The target was a sigma-70-like protein from Rhodococcus, possibly a single domain of it. Its site was mostly helical, mixing acidic side chains with small hydrophobic patches and a few loop residues.

Target sequence: MGEPWVDRERLADAADLFAEKVDVLLDRVVDSAIGPARAHSADQLRDDSEARLLTRIAIAHRAGVDPVLDVQRALRVGMTWEQIGDATGIGASPARTRWSTDQPVEGTSDNRSRRRRSVDDQQMSMW

Starting nanobody, numbered sequentially along the chain: EVQLVESGGGVVQPGGSLRLSCAASGFTFSIHVSYWYRQAAGIERELIARISISGRLYYVDSVKGRFTISRDNSENTMYLQMNSLRAEDTGLYYCAKDVYWLRGPGEIIWGQGTLVTVSS

Nothing was tested at the bench; all structures and effects on binding were computed.

In the starting model, the binder's CDR1 and CDR2 loops lay against the target's helical surfaces around E50 and D86, while CDR3 reached toward target I34, R38 and D48. Every change was made in the binder, and the starting design was the first running best.

The first mutant combined Y to K at position 58 with D to Y at position 98, and was predicted to be a far weaker binder. Y58 in CDR2 had made no steady contact, whereas D98 in CDR3 had formed a salt bridge with target R38. The mutant could not be placed reliably, but the starting pose may have depended on that bridge.

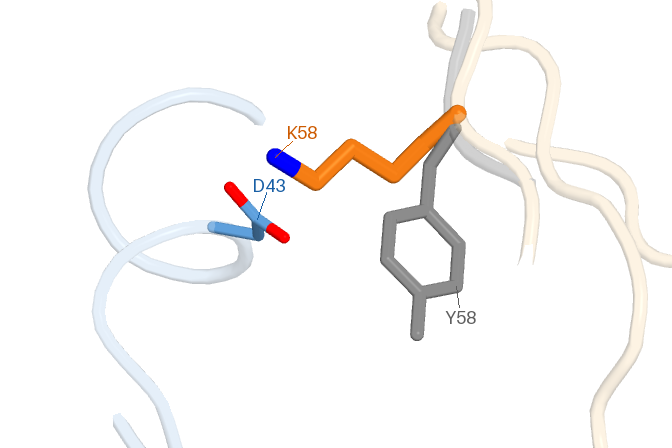
Y to K at position 58 near target D43, with the old side chain gray, the new one orange and target residues blue. Each close-up shows one of several predicted models, with close polar atoms joined by dashes; only those that persist from model to model count as bonds in the text.

Relative to the running best, I to L at position 53 with G to D at position 106 made the predicted interaction far weaker. I53 in CDR2 had rested against target E50 and A51, and G106 in CDR3 had grazed target R38. Leucine's different branching may have fitted poorly, though no reliable structure emerged to show it.

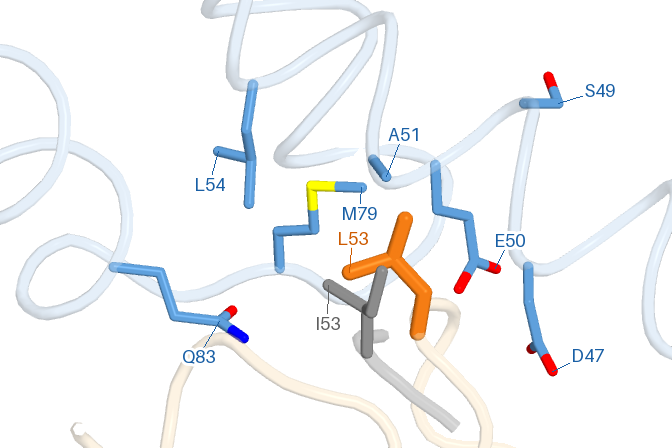
I to L at position 53, among target E50, A51 and Q83.

I to N at position 53 with Y to R at position 100 sharply reduced predicted binding. Y100 in CDR3 had touched target I34, R38 and A51 and hydrogen-bonded to D48. The new pose was uncertain, but both changes put polar groups where hydrophobic surface had covered target A51, a plausible cost.

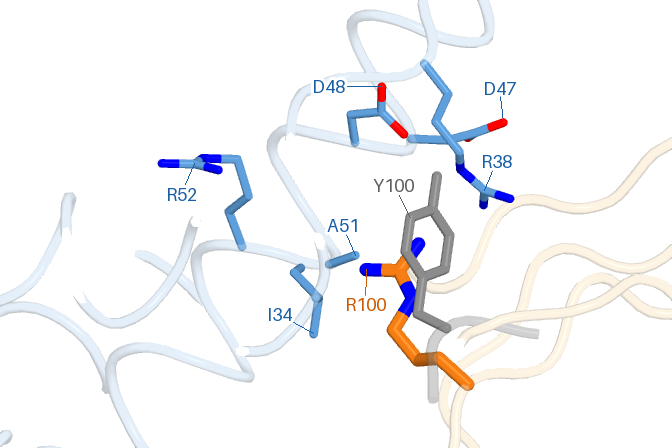
Y to R at position 100, near target I34, R38 and D48.

F to S at position 29 with S to G at position 54 severely compromised computed affinity. F29 in CDR1 had lain against target D86 and A87, and S54 in CDR2 had hydrogen-bonded to target E50 and the V77 backbone. Trimming both side chains may have removed too much at once, and the model found no dependable placement.

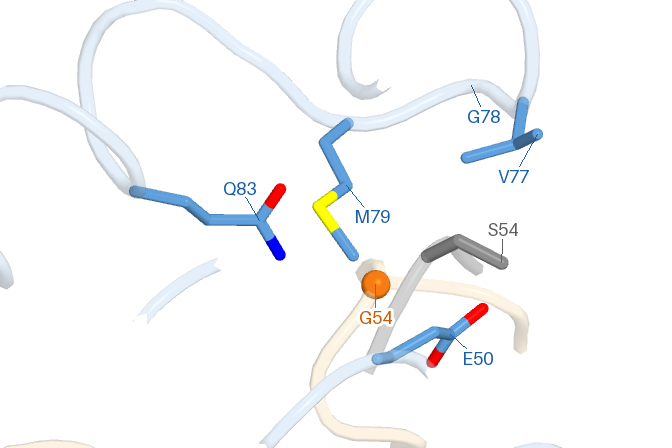
S to G at position 54, beside target E50, V77 and G78.

The mutant with R to F at position 103 and I to T at position 108, modelled with the target, appeared a far stronger binder. In CDR3, R103 had only brushed target A33, whereas F103 packed against it and made a backbone-to-backbone hydrogen bond. The pose shifted, bringing binder L102 onto A33, while binder D98 and Y100 lost their contacts with target R38. Phenylalanine plausibly suited this nonpolar spot better than charged arginine. Position 108 made no steady contact before or after, but its contribution was not isolated. Both changes were carried forward.

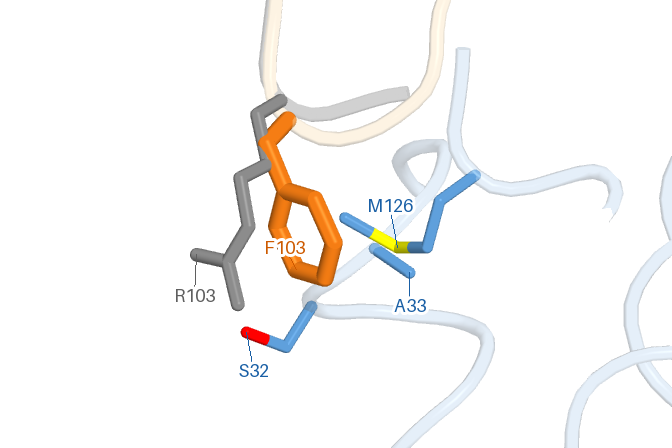
R to F at position 103, beside target S32 and A33.

Engineered into the new running best, F to S at position 29 and L to I at position 102 left predicted binding about the same, and neither was kept. S29 gave up contacts with target D86, A87, S125 and W127, but binder S30 picked up D86, perhaps compensating. In CDR3, I102 touched target T55 instead of A33.

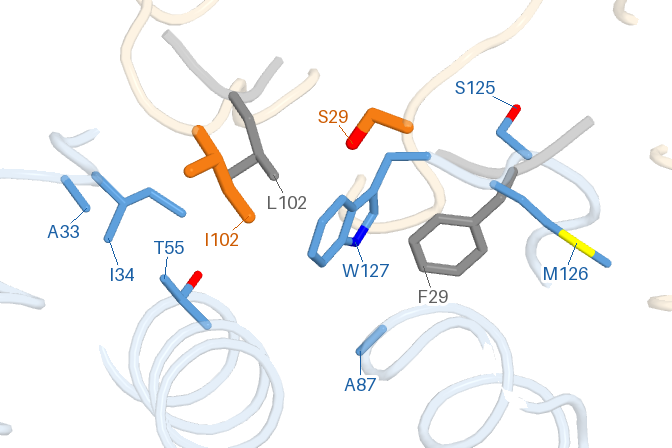
L to I at position 102 and F to S at position 29, with target A33, T55 and A87.

A mutant carrying F to W at position 29 and R to G at position 56 was predicted to bind far more weakly. R56 in CDR2 had lain along target R46 and formed a salt bridge with E50. Glycine could do neither, and tryptophan may have crowded position 29; with no reliable pose, both explanations stayed open.

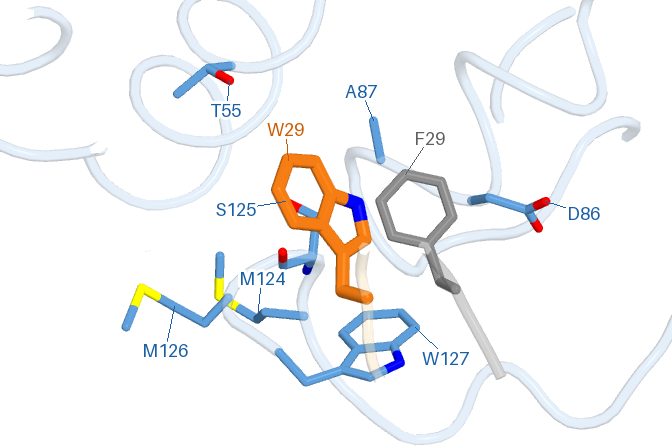
F to W at position 29, near target D86, A87 and W127.

Compared with the running best, R to L at position 50 with L to Q at position 102 greatly weakened the modelled interaction. R50 in CDR2 had paired with target D47, and binder L102 had covered target A33. The complex was unresolved, but leucine could not balance an acid, and glutamine was probably a poorer partner for alanine.

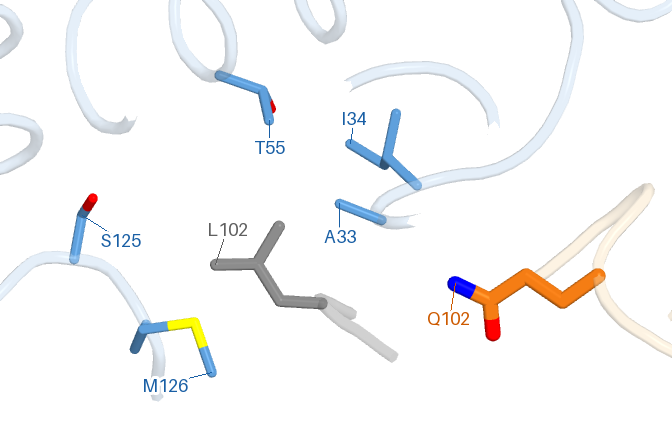
L to Q at position 102, near target A33, I34 and T55.

S to G at position 54 with L to I at position 102 reduced predicted binding. Binder G54 kept the backbone hydrogen bond to target E50 but lost the side-chain bond and the packing against V77 and G78. Binder I102 again moved to target T55. Since that change had been tolerated in another pairing, the missing serine side chain seemed the likelier cause.

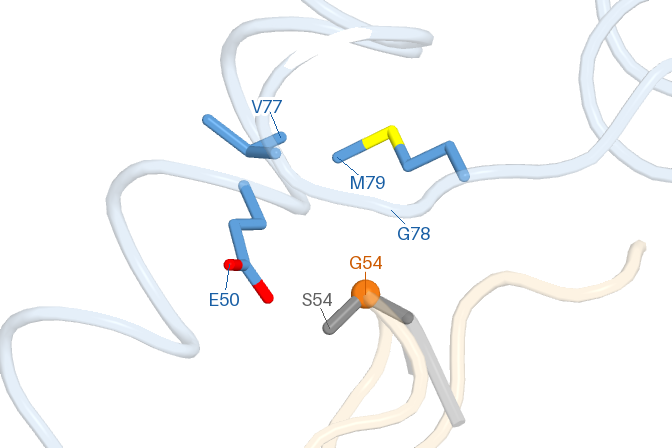
S to G at position 54, with target E50, V77 and G78.

T to D at position 28 with F to I at position 29 cost much of the expected affinity. In CDR1, T28 had no steady partner, and F29 had already been replaced once without a net loss. The old contacts therefore did not explain the result, and the new ones could not be assigned.

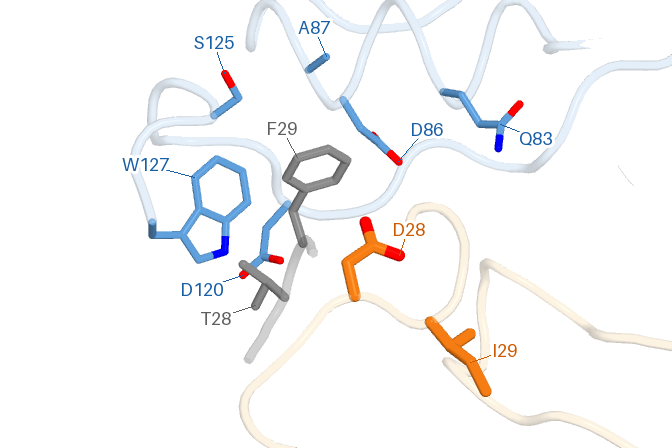
F to I at position 29 and T to D at position 28, near target Q83, D86 and A87.

Modelled in complex, the mutant with I to L at position 31 and G to A at position 104 looked a far weaker binder. I31 in CDR1 had sat on target A51 and L54, while G104 in CDR3 had skimmed target A33. No clear pose resulted; the hydrophobic patch may have favored isoleucine's shape, or the loop may have needed glycine's flexibility.

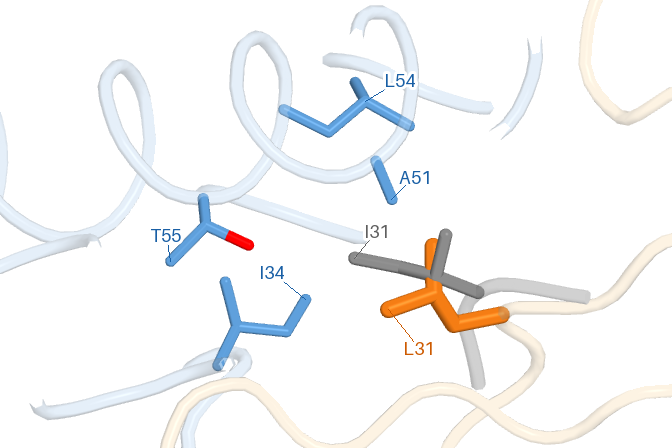
I to L at position 31, beside target A51 and L54.

Introduced into the running best, R to L at position 50 and S to Q at position 54 greatly loosened predicted binding. The salt bridge to target D47 was no longer possible, and glutamine may have been too long for serine's niche between target E50, V77 and G78. The binder's placement was uncertain.

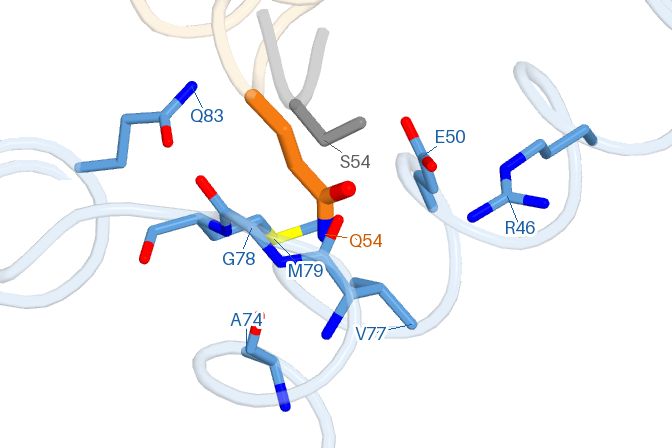
S to Q at position 54, among target E50, V77 and G78.

The mutant built with I to T at position 53 and Y to F at position 100 was computed to be much the weaker binder. Phenylalanine lacked the hydroxyl that tyrosine could offer target D48, and threonine had less hydrophobic surface for target D47, E50 and A51. Either loss could have mattered, and the model settled on no trustworthy complex.

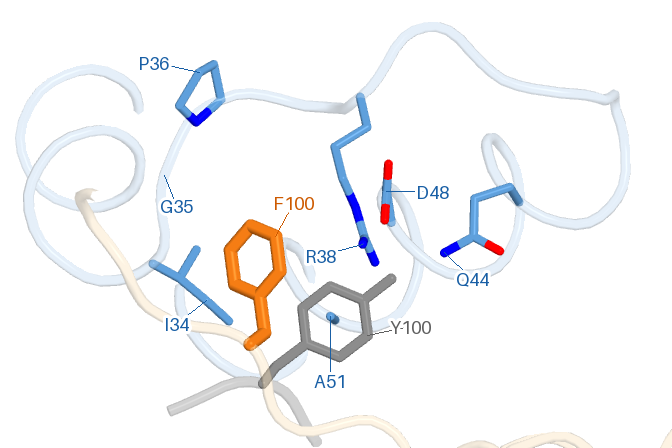
Y to F at position 100, near target I34, D48 and A51.

Against the running best, Y to M at position 100 with G to M at position 104 made the predicted interaction far weaker. Methionine could not reproduce tyrosine's ring packing or its hydrogen bonding to target D48, and added bulk at 104 may have distorted CDR3. No dependable structure was available to check either idea.

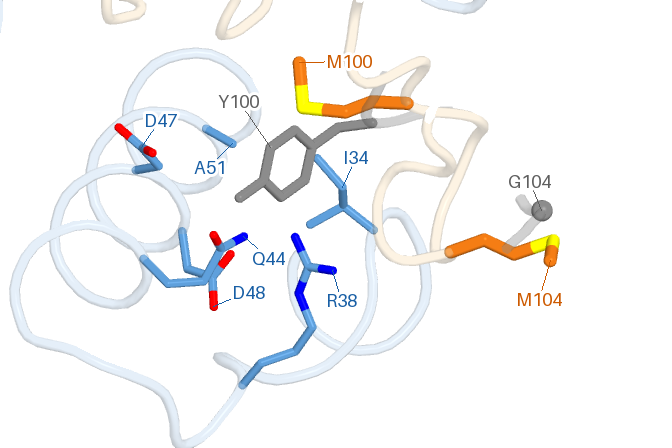
Y to M at position 100 and G to M at position 104, with target I34, D48 and A51.

T to H at position 28 with V to H at position 33 strongly reduced modelled binding. In CDR1, T28 had made no lasting contact, while V33 had sat against target D47. A histidine ring may have been too large for valine's space, although the mutant's pose remained undetermined.

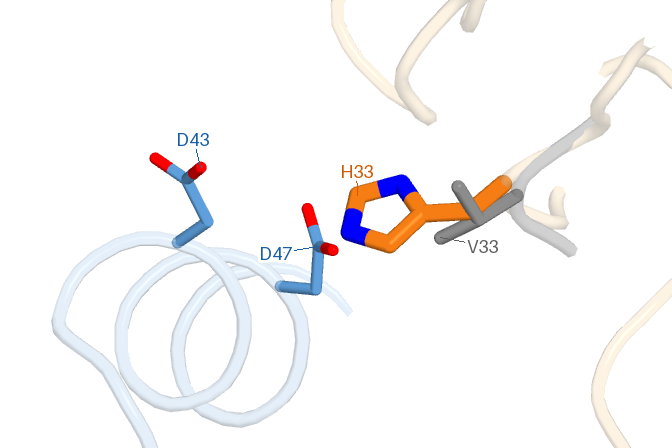
V to H at position 33, near target D43 and D47.

Y to K at position 58 with D to Y at position 98, now on the background of F103 and T108, boosted predicted affinity, and both changes were kept. Binder K58 gained a salt bridge with target D43, and Y98 lightly touched target R38. Binder F103 extended onto target S32, while L102 left target A33. The same pair had fared far worse in the starting design. A likely difference was that D98 had since lost its salt bridge, so replacing it cost little.

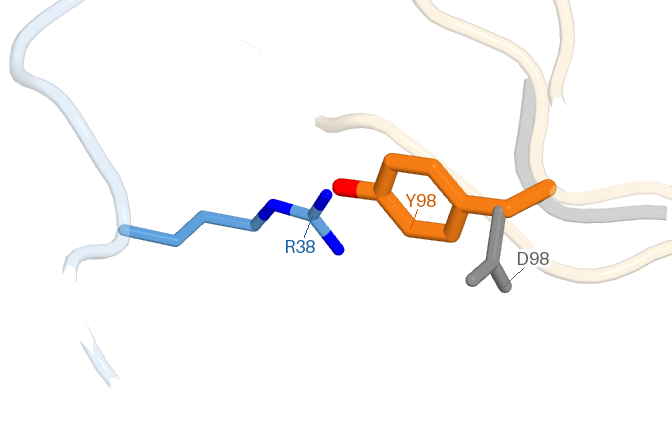
D to Y at position 98, beside target R38.

That mutant was the best of the series and was predicted to bind far better than the start, from which it differed by K58, Y98, F103 and T108.

Final sequence: EVQLVESGGGVVQPGGSLRLSCAASGFTFSIHVSYWYRQAAGIERELIARISISGRLKYVDSVKGRFTISRDNSENTMYLQMNSLRAEDTGLYYCAKYVYWLFGPGETIWGQGTLVTVSS

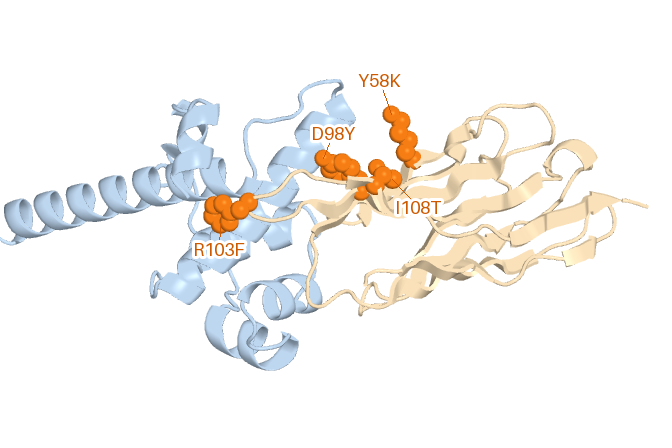
The final complex, with the target pale blue, the binder pale orange and side chains that differ from the start as orange spheres.

Overall, the predictions favored positive CDR2 side chains at 50, 56 and 58 facing target D43, D47 and E50, and a small hydrogen-bonding serine at 54. They favored branched hydrophobic residues at binder positions 31, 33 and 53 along the helix bearing target A51. In CDR3, they favored tyrosine at 100 against target D48 and phenylalanine at 103 against target S32 and A33. Binder positions 29 and 102 tolerated some substitution. Mutants that removed the CDR2 charges or the hydroxyls at 54 and 100, reshaped the branched residues or enlarged G104 were disfavored, though changes always came in pairs, so each single-position preference remained an inference.